A tyrosine sat at the heart of the binding site, on a helix rich in lysine and arginine. It belonged to the target, ribosomal RNA small subunit methyltransferase E from an unclassified Sulfurovum, and facing it was a 65-residue minibinder. All structures here were computed, and every effect on binding was a prediction from the modelled interface, not a measurement.

Target sequence: MRYLYHPHAKESFLALVENDYKYIIKARRHTLGDRIFLRNLSDTHLYRYEIQTITKKEAHIALVDYETQLVEAKHKLHIGWCVIDPKSIEKSIASLNEMGVDKITFIYCDRSQKNFKIDFERLEKILISSSSQCGRSSIITLEHSPTLEDFKRTYPNSLMVNFSTTHLGHNALIDTLVIGCEGGFTPNEMRLYDGQIVGFDTPLILKSQSAALAVASKVLL

Starting binder: GPLPLTPEQQEQLREMVENDDDVQEVLLYFDLDNPFIGWDDEDWDAFFEFYHELRDEFGKPFPPM

Structure prediction before any mutation:
Amino acid sequence: MRYLYHPHAKESFLALVENDYKYIIKARRHTLGDRIFLRNLSDTHLYRYEIQTITKKEAHIALVDYETQLVEAKHKLHIGWCVIDPKSIEKSIASLNEMGVDKITFIYCDRSQKNFKIDFERLEKILISSSSQCGRSSIITLEHSPTLEDFKRTYPNSLMVNFSTTHLGHNALIDTLVIGCEGGFTPNEMRLYDGQIVGFDTPLILKSQSAALAVASKVLL
Amino acid sequence: GPLPLTPEQQEQLREMVENDDDVQEVLLYFDLDNPFIGWDDEDWDAFFEFYHELRDEFGKPFPPM
């Protein structure tokens, strides 16, 4: 169910202002008496509100009812993602969110460009918009790690996605996978994952963001 | 009133509507580029009029909410 994110969803009365007003009233052209769904993304409730007044700058809505509704993937997939160009992250993270990825840890791997900065506030806005469109009752949890060594220490059973004769299969019960950046993994990084490397059954070389989507598809869909 | 978007911004909006990008993605994209600074009600009215004309042109009705 599509919804409007509102941090104060649960309150008996809300005023839709600024971008919320523009979205509901100007873009979607909702009118008096219309009912819309809201989530606060702090709880698991889907709230239904009715539009009671519309002014030039605000719409006032009143709570009608709510129900508990979890909308999430059946399995919790965690992606350790070596930092790539932030533009590429921003273009693909919404797709990972709607596939139901649970958590992403951005890792400054050996070949990640150190000048790439991850704007977590910007990514959170993208994730909220994605969830409101696909009906997901949560957003991806975002983390960071300074190195792959630190990540492996925290998640010792994680698998590395790289070239391997051991292939990632459909419906694999995998909790945590690491995806390389544009330059791939160094020999030191691959040694950390000796015996824990899986690959795709393809001779094609995937971009980092394509590998992330392929992993999400194989594990979650 | 006059449309407060450059020709490049108009083409970007056209592409997003043709691709059926959600209106929240559209608003987020343009907010990140900050064309909205200094817009009054007439500017917003012109923007949404153009936006709806594009949706009509491409046959993109809003799904139920």

Each mutant was built from, and compared with, the best design so far, called the reference. Initially this was the starting binder.

## D41N

D41, in the binder's third helix, rested against target K56. Relative to the reference, D41N made a poorer predicted binder and was dropped. Asparagine only grazed K56. It has nearly the shape of aspartate, so losing the negative charge beside a lysine was the likely cost.

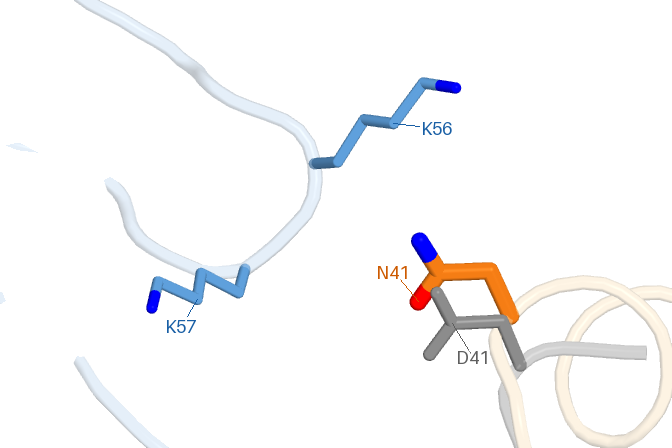
D41N near target K56 and K57, with the old side chain gray, the new one orange and target residues blue. Here and below, any dashes link polar atoms that lie close in one sampled model; the description keeps to bonds found in a majority of the models.

## D41Q

The same aspartate beside target K56 became a longer amide. The computed verdict on D41Q was reduced binding, so D41 stayed. Glutamine also hardly reached K56, suggesting that length could not substitute for charge.

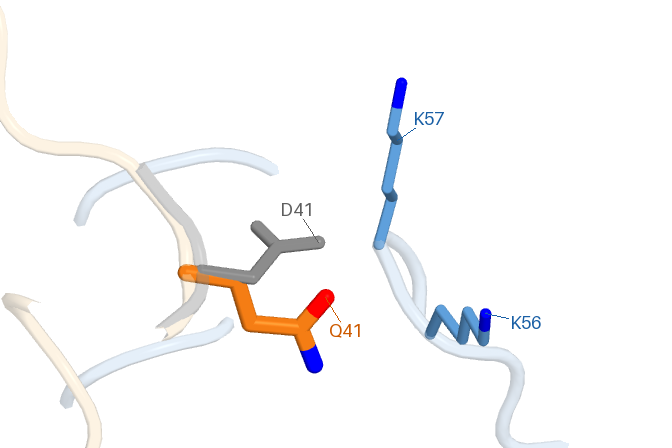
D41Q beside target K56 and K57.

## M65F

The binder's last residue, M65, lay against target Y3, L4, I24, R28 and I36. M65F yielded a binder predicted to grip about as firmly as the reference, and it was not kept. The ring gave up target L4 and reached R2, Y23 and H30, while binder D33 gained a salt bridge to target R122. More contacts did not amount to a better interface.

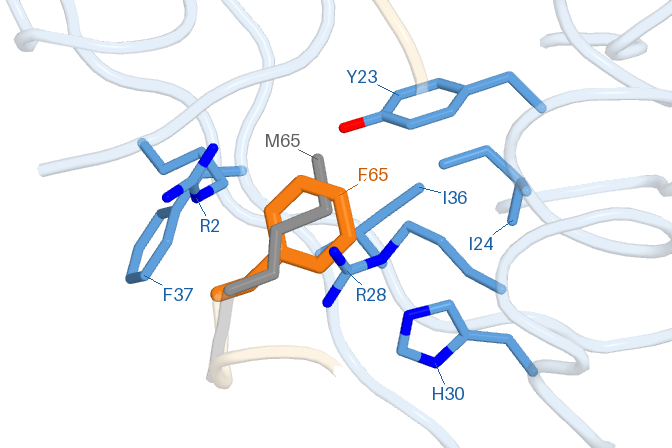
M65F among target R2, Y23, I24, R28, H30 and I36.

## F48E

F48, in the binder's third helix, covered target K22, K26 and A27. F48E seemed to diminish predicted affinity sharply and was rejected. The mutant could not be placed reliably on the target, leaving no contacts to interpret. Glutamate might look suited to lysines, but their long hydrocarbon stems and the alanine probably needed a nonpolar partner.

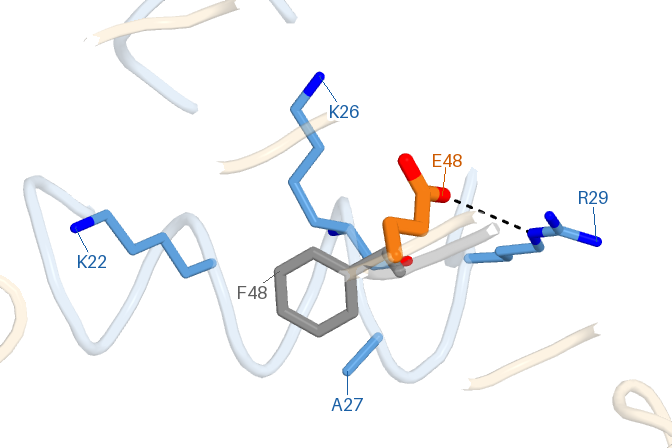
F48E with target K22, K26, A27 and R29.

## F62G

F62, in the binder's tail, leaned on target A27 and R28. The computational call on F62G was unfavorable, and F62 remained. Glycine made no lasting contact, and binder P63 lost its hold on target R2 and R28, although contacts formed elsewhere with target R122, K125 and I126. Glycine may have left the tail too flexible.

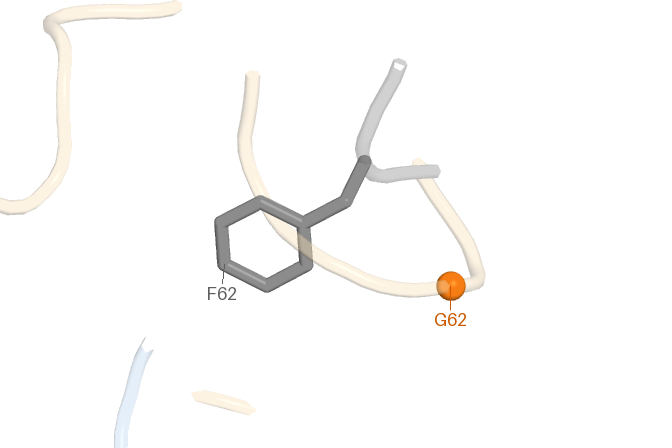
F62G, with the old binder laid onto the new pose.

## E25S

E25, in the binder's second helix, only brushed target S129 and Q133. E25S made a roughly equivalent predicted binder, so the reference stood. Serine formed a hydrogen bond to Q133, but this small polar contact apparently added little.

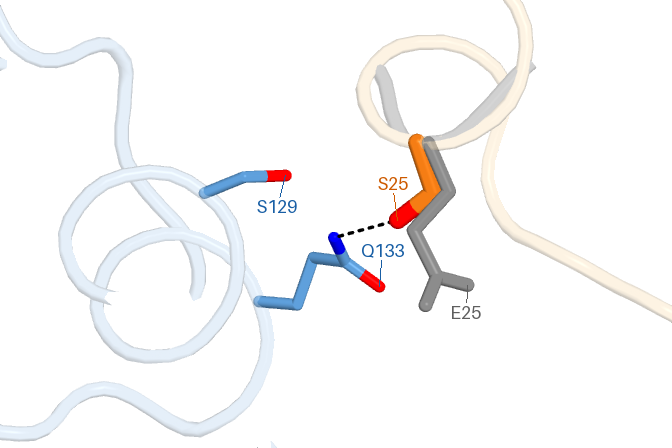
E25S near target S129 and Q133.

## V23P

V23, at the start of the binder's second helix, touched target Y23 and A27. The verdict on V23P was greatly improved predicted binding, and this mutant became the reference. Proline kept both contacts and added target R28. Next door, binder D22 gained a hydrogen bond to target Y23 and a salt bridge to R28, while binder E25 gained a hydrogen bond to target Q133. Proline restricts the backbone and is often comfortable in a helix's first turn, so it plausibly held its neighbors in position.

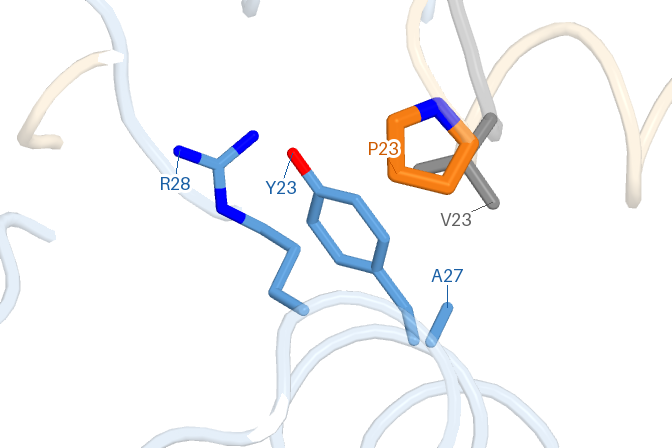
V23P against target Y23, A27 and R28.

## F62L

In the new reference, binder F62 still lay on target A27 and R28. F62L was predicted to hold the target about as firmly and was not adopted. Leucine kept only R28, and binder Y51 also lost contact with target A27. An aromatic ring appeared dispensable here.

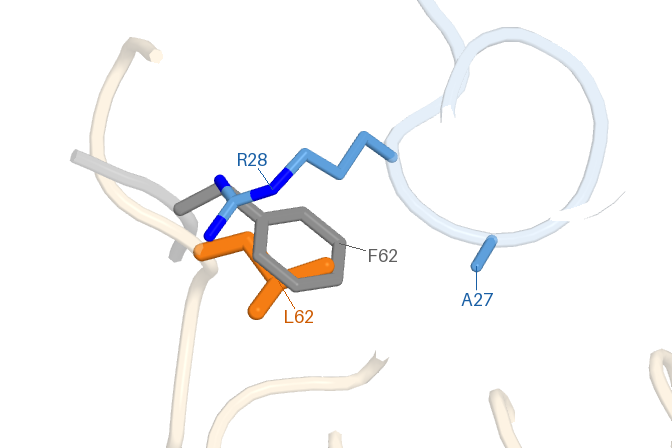
F62L beside target A27 and R28.

## E25K

Binder E25 now rested on target Q133 and hydrogen-bonded to it. The charge reversal E25K seemed to leave predicted affinity intact, and the reference was unchanged. Lysine merely skimmed target S129, while binder D22 picked up a hydrogen bond to Q133, perhaps compensating.

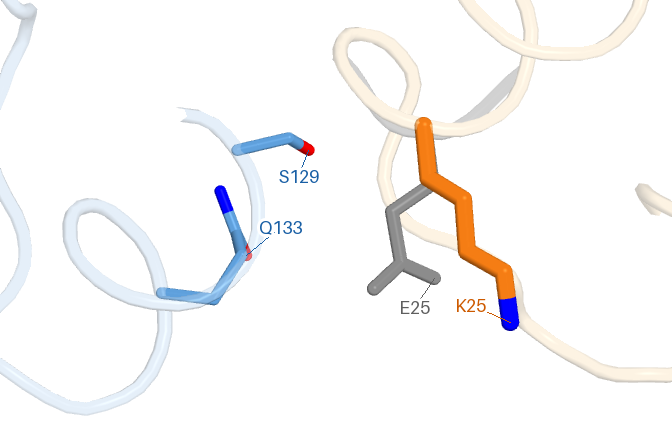
E25K near target S129 and Q133.

## M65F with P23 in place

Binder M65, still touching target Y3, L4, I24, R28 and I36, was again changed to phenylalanine. The computed call on M65F was neutral, so methionine stayed. The ring traded target L4 for R2 and H30, and binder E25 let go of target Q133. In both backgrounds, either hydrophobic residue seemed adequate.

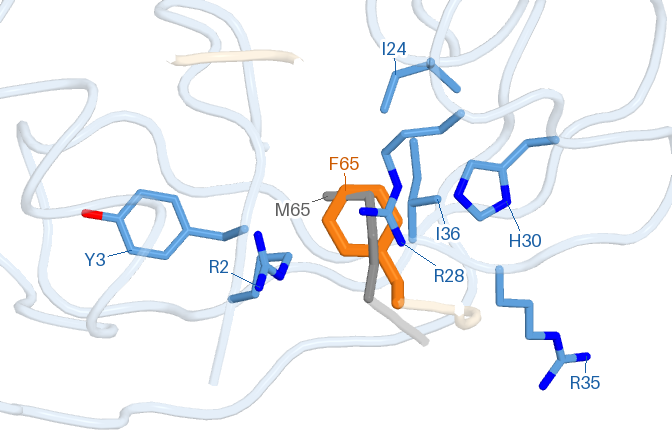
M65F among target R2, Y3, I24, R28, H30 and I36.

## E25H

Histidine next replaced binder E25, the partner of target Q133. Relative to the reference, E25H made a weaker predicted binder and was discarded. Histidine scarcely met target S129 and Q133. Elsewhere, binder L27 lost target K22, binder H52 lost its hydrogen bond to target A27, and binder M65 lost target R28. Since lysine had given up Q133 without penalty, these wider disturbances were the likelier cause.

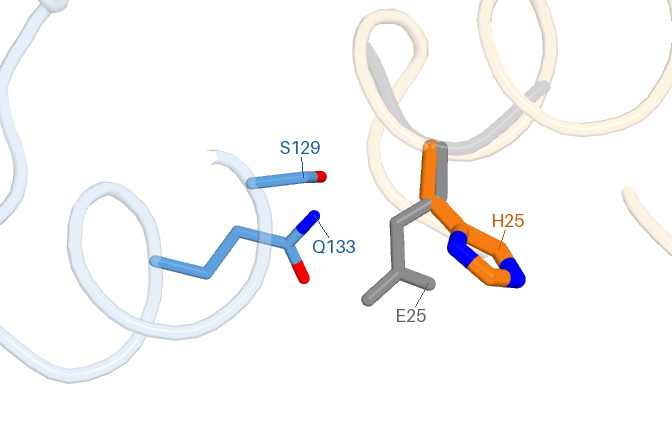
E25H beside target S129 and Q133.

## F62W

Binder F62, lying on target A27 and R28, was given a larger ring. The modelled verdict on F62W was essentially unchanged binding, and it was not retained. Tryptophan made only glancing contact with target A27 and R29, and binder H52 and P63 lost hydrogen bonds to target A27 and R28, respectively. This tolerance suggested that glycine's problem had been flexibility more than any particular missing contact.

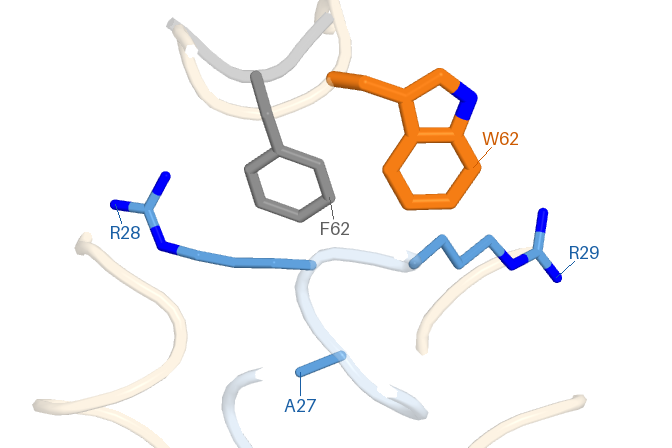
F62W near target A27, R28 and R29.

## H52F

H52, in the binder's third helix, hydrogen-bonded to the backbone of target K26 and A27 and pressed against A27 and R29. H52F yielded a binder expected to grip about as well as the reference, which stayed in place. Phenylalanine gave up the hydrogen bonds but preserved the packing, so a ring against this surface was apparently enough.

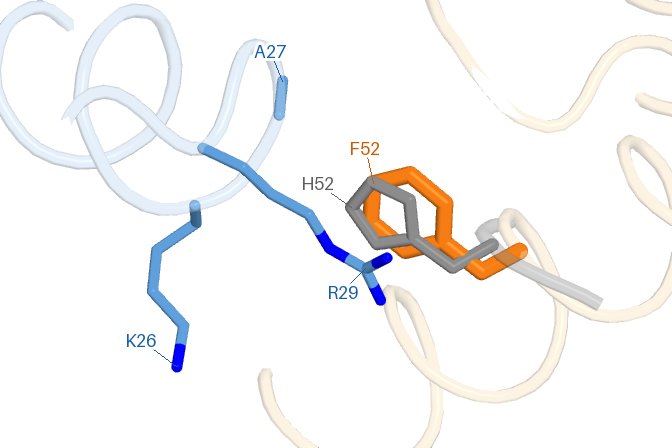
H52F against target K26, A27 and R29.

## H52D

The same binder histidine, contacting target K26, A27 and R29, became a short acid. H52D appeared to lower predicted affinity and was set aside. Aspartate formed a salt bridge with R29 but lost both the backbone hydrogen bonds and the packing. Read alongside H52F, this implied that a charge pair could not replace the ring's surface contact.

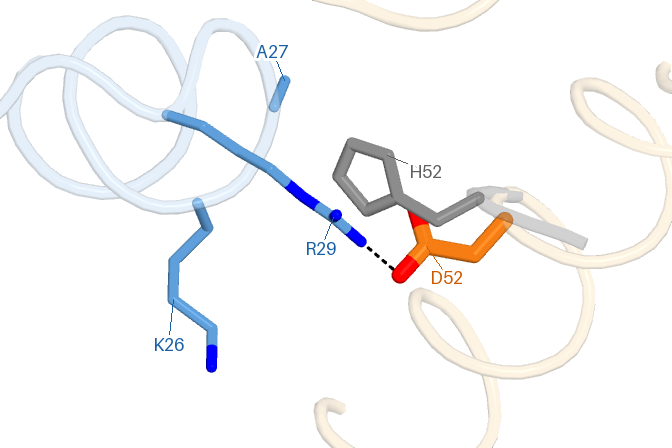
H52D with target K26, A27 and R29.

## L27F

L27, in the binder's second helix, sat against target K22 and Y23. The computational call on L27F was favorable, making V23P+L27F the reference. Phenylalanine kept the same partners, and its broad, flat face probably fitted the tyrosine and the lysine stem better. Other shifts may have contributed. Binder L28 replaced L32 in hydrogen-bonding to target R122, binder D33 formed a salt bridge with target K125, and the backbone of binder F62 bonded to target R29.

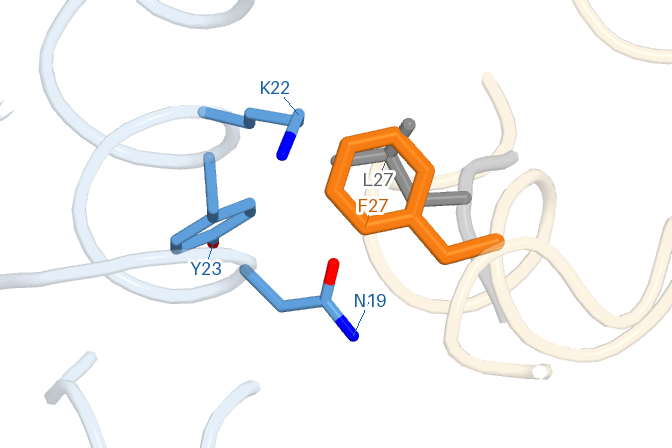
L27F beside target N19, K22 and Y23.

## D22Y

D22, in the loop before the binder's second helix, formed salt bridges with target R2 and R28, hydrogen-bonded to Y23 and touched Q133. Compared with the reference, D22Y made a far poorer predicted binder and was rejected. Tyrosine lay against target S129, S130 and Q133, with both salt bridges and the hydrogen bond gone. Contacts gained elsewhere did not make up the difference, probably because the arginine pair needed a compact negative charge.

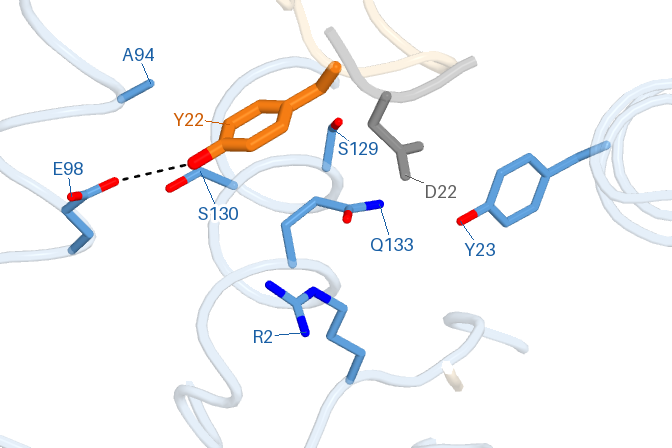
D22Y among target R2, Y23, S129, S130 and Q133.

## I37L

I37, in the loop between the binder's second and third helices, had no persistent contact with the target. The predicted verdict on I37L was unchanged binding, so isoleucine stayed. Leucine found no partner either, consistent with a conservative mutation away from the interface.

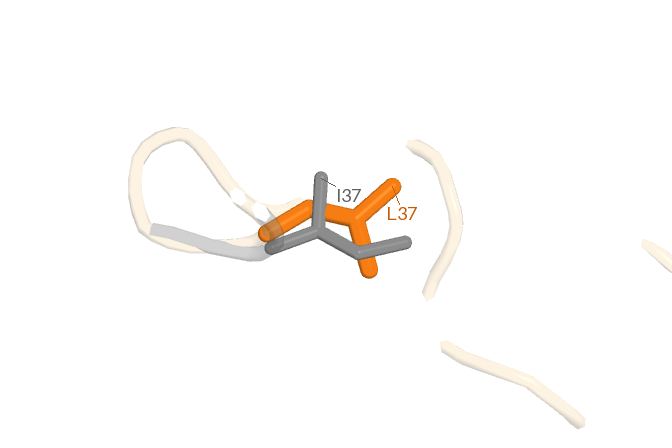
Close-up of I37L in the binder.

## D33E

D33, in the same binder loop, formed a salt bridge with target K125. D33E gave a modelled grip about as firm as the reference's and was not carried forward. Glutamate held no stable contact, but binder D31 took over the bridge to K125. This acidic loop seemed able to meet the lysine in more than one way.

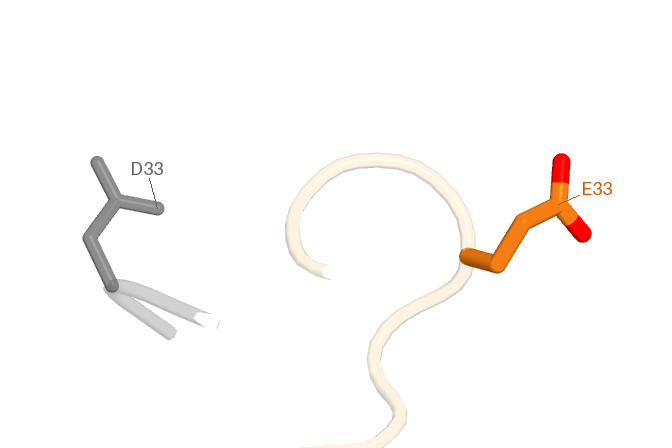
D33E, with the old binder superimposed on the new pose.

## The final design

The best design was V23P+L27F, which had a confidently modelled interface and was predicted to bind far better than the starting binder.

Final binder: GPLPLTPEQQEQLREMVENDDDPQEVFLYFDLDNPFIGWDDEDWDAFFEFYHELRDEFGKPFPPM

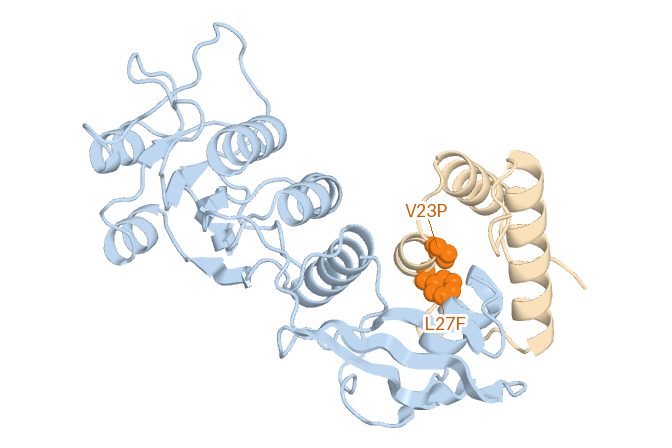
The final complex, with the target pale blue, the binder pale orange and the changed side chains, P23 and F27, as orange spheres.

## What this target wanted

The predictions favored nonpolar cover over the target's K22 to R28 stretch, anchored by a well-placed charge. On the binder, that meant aspartate at 22 for target R2 and R28, proline at 23 to begin the helix, and phenylalanine at 27 against target K22 and Y23. In the third helix, they favored phenylalanine at 48, a histidine or phenylalanine ring at 52, and aspartate over a neutral amide at 41.

Binder positions 33, 37 and 65 tolerated conservative mutations, 62 accepted other large hydrophobic residues, and 25 accepted serine or lysine. The predictions argued against glycine at 62, histidine at 25 and aspartate at 52, and most strongly against trading the ring at 48 for an acid or the acid at 22 for a ring.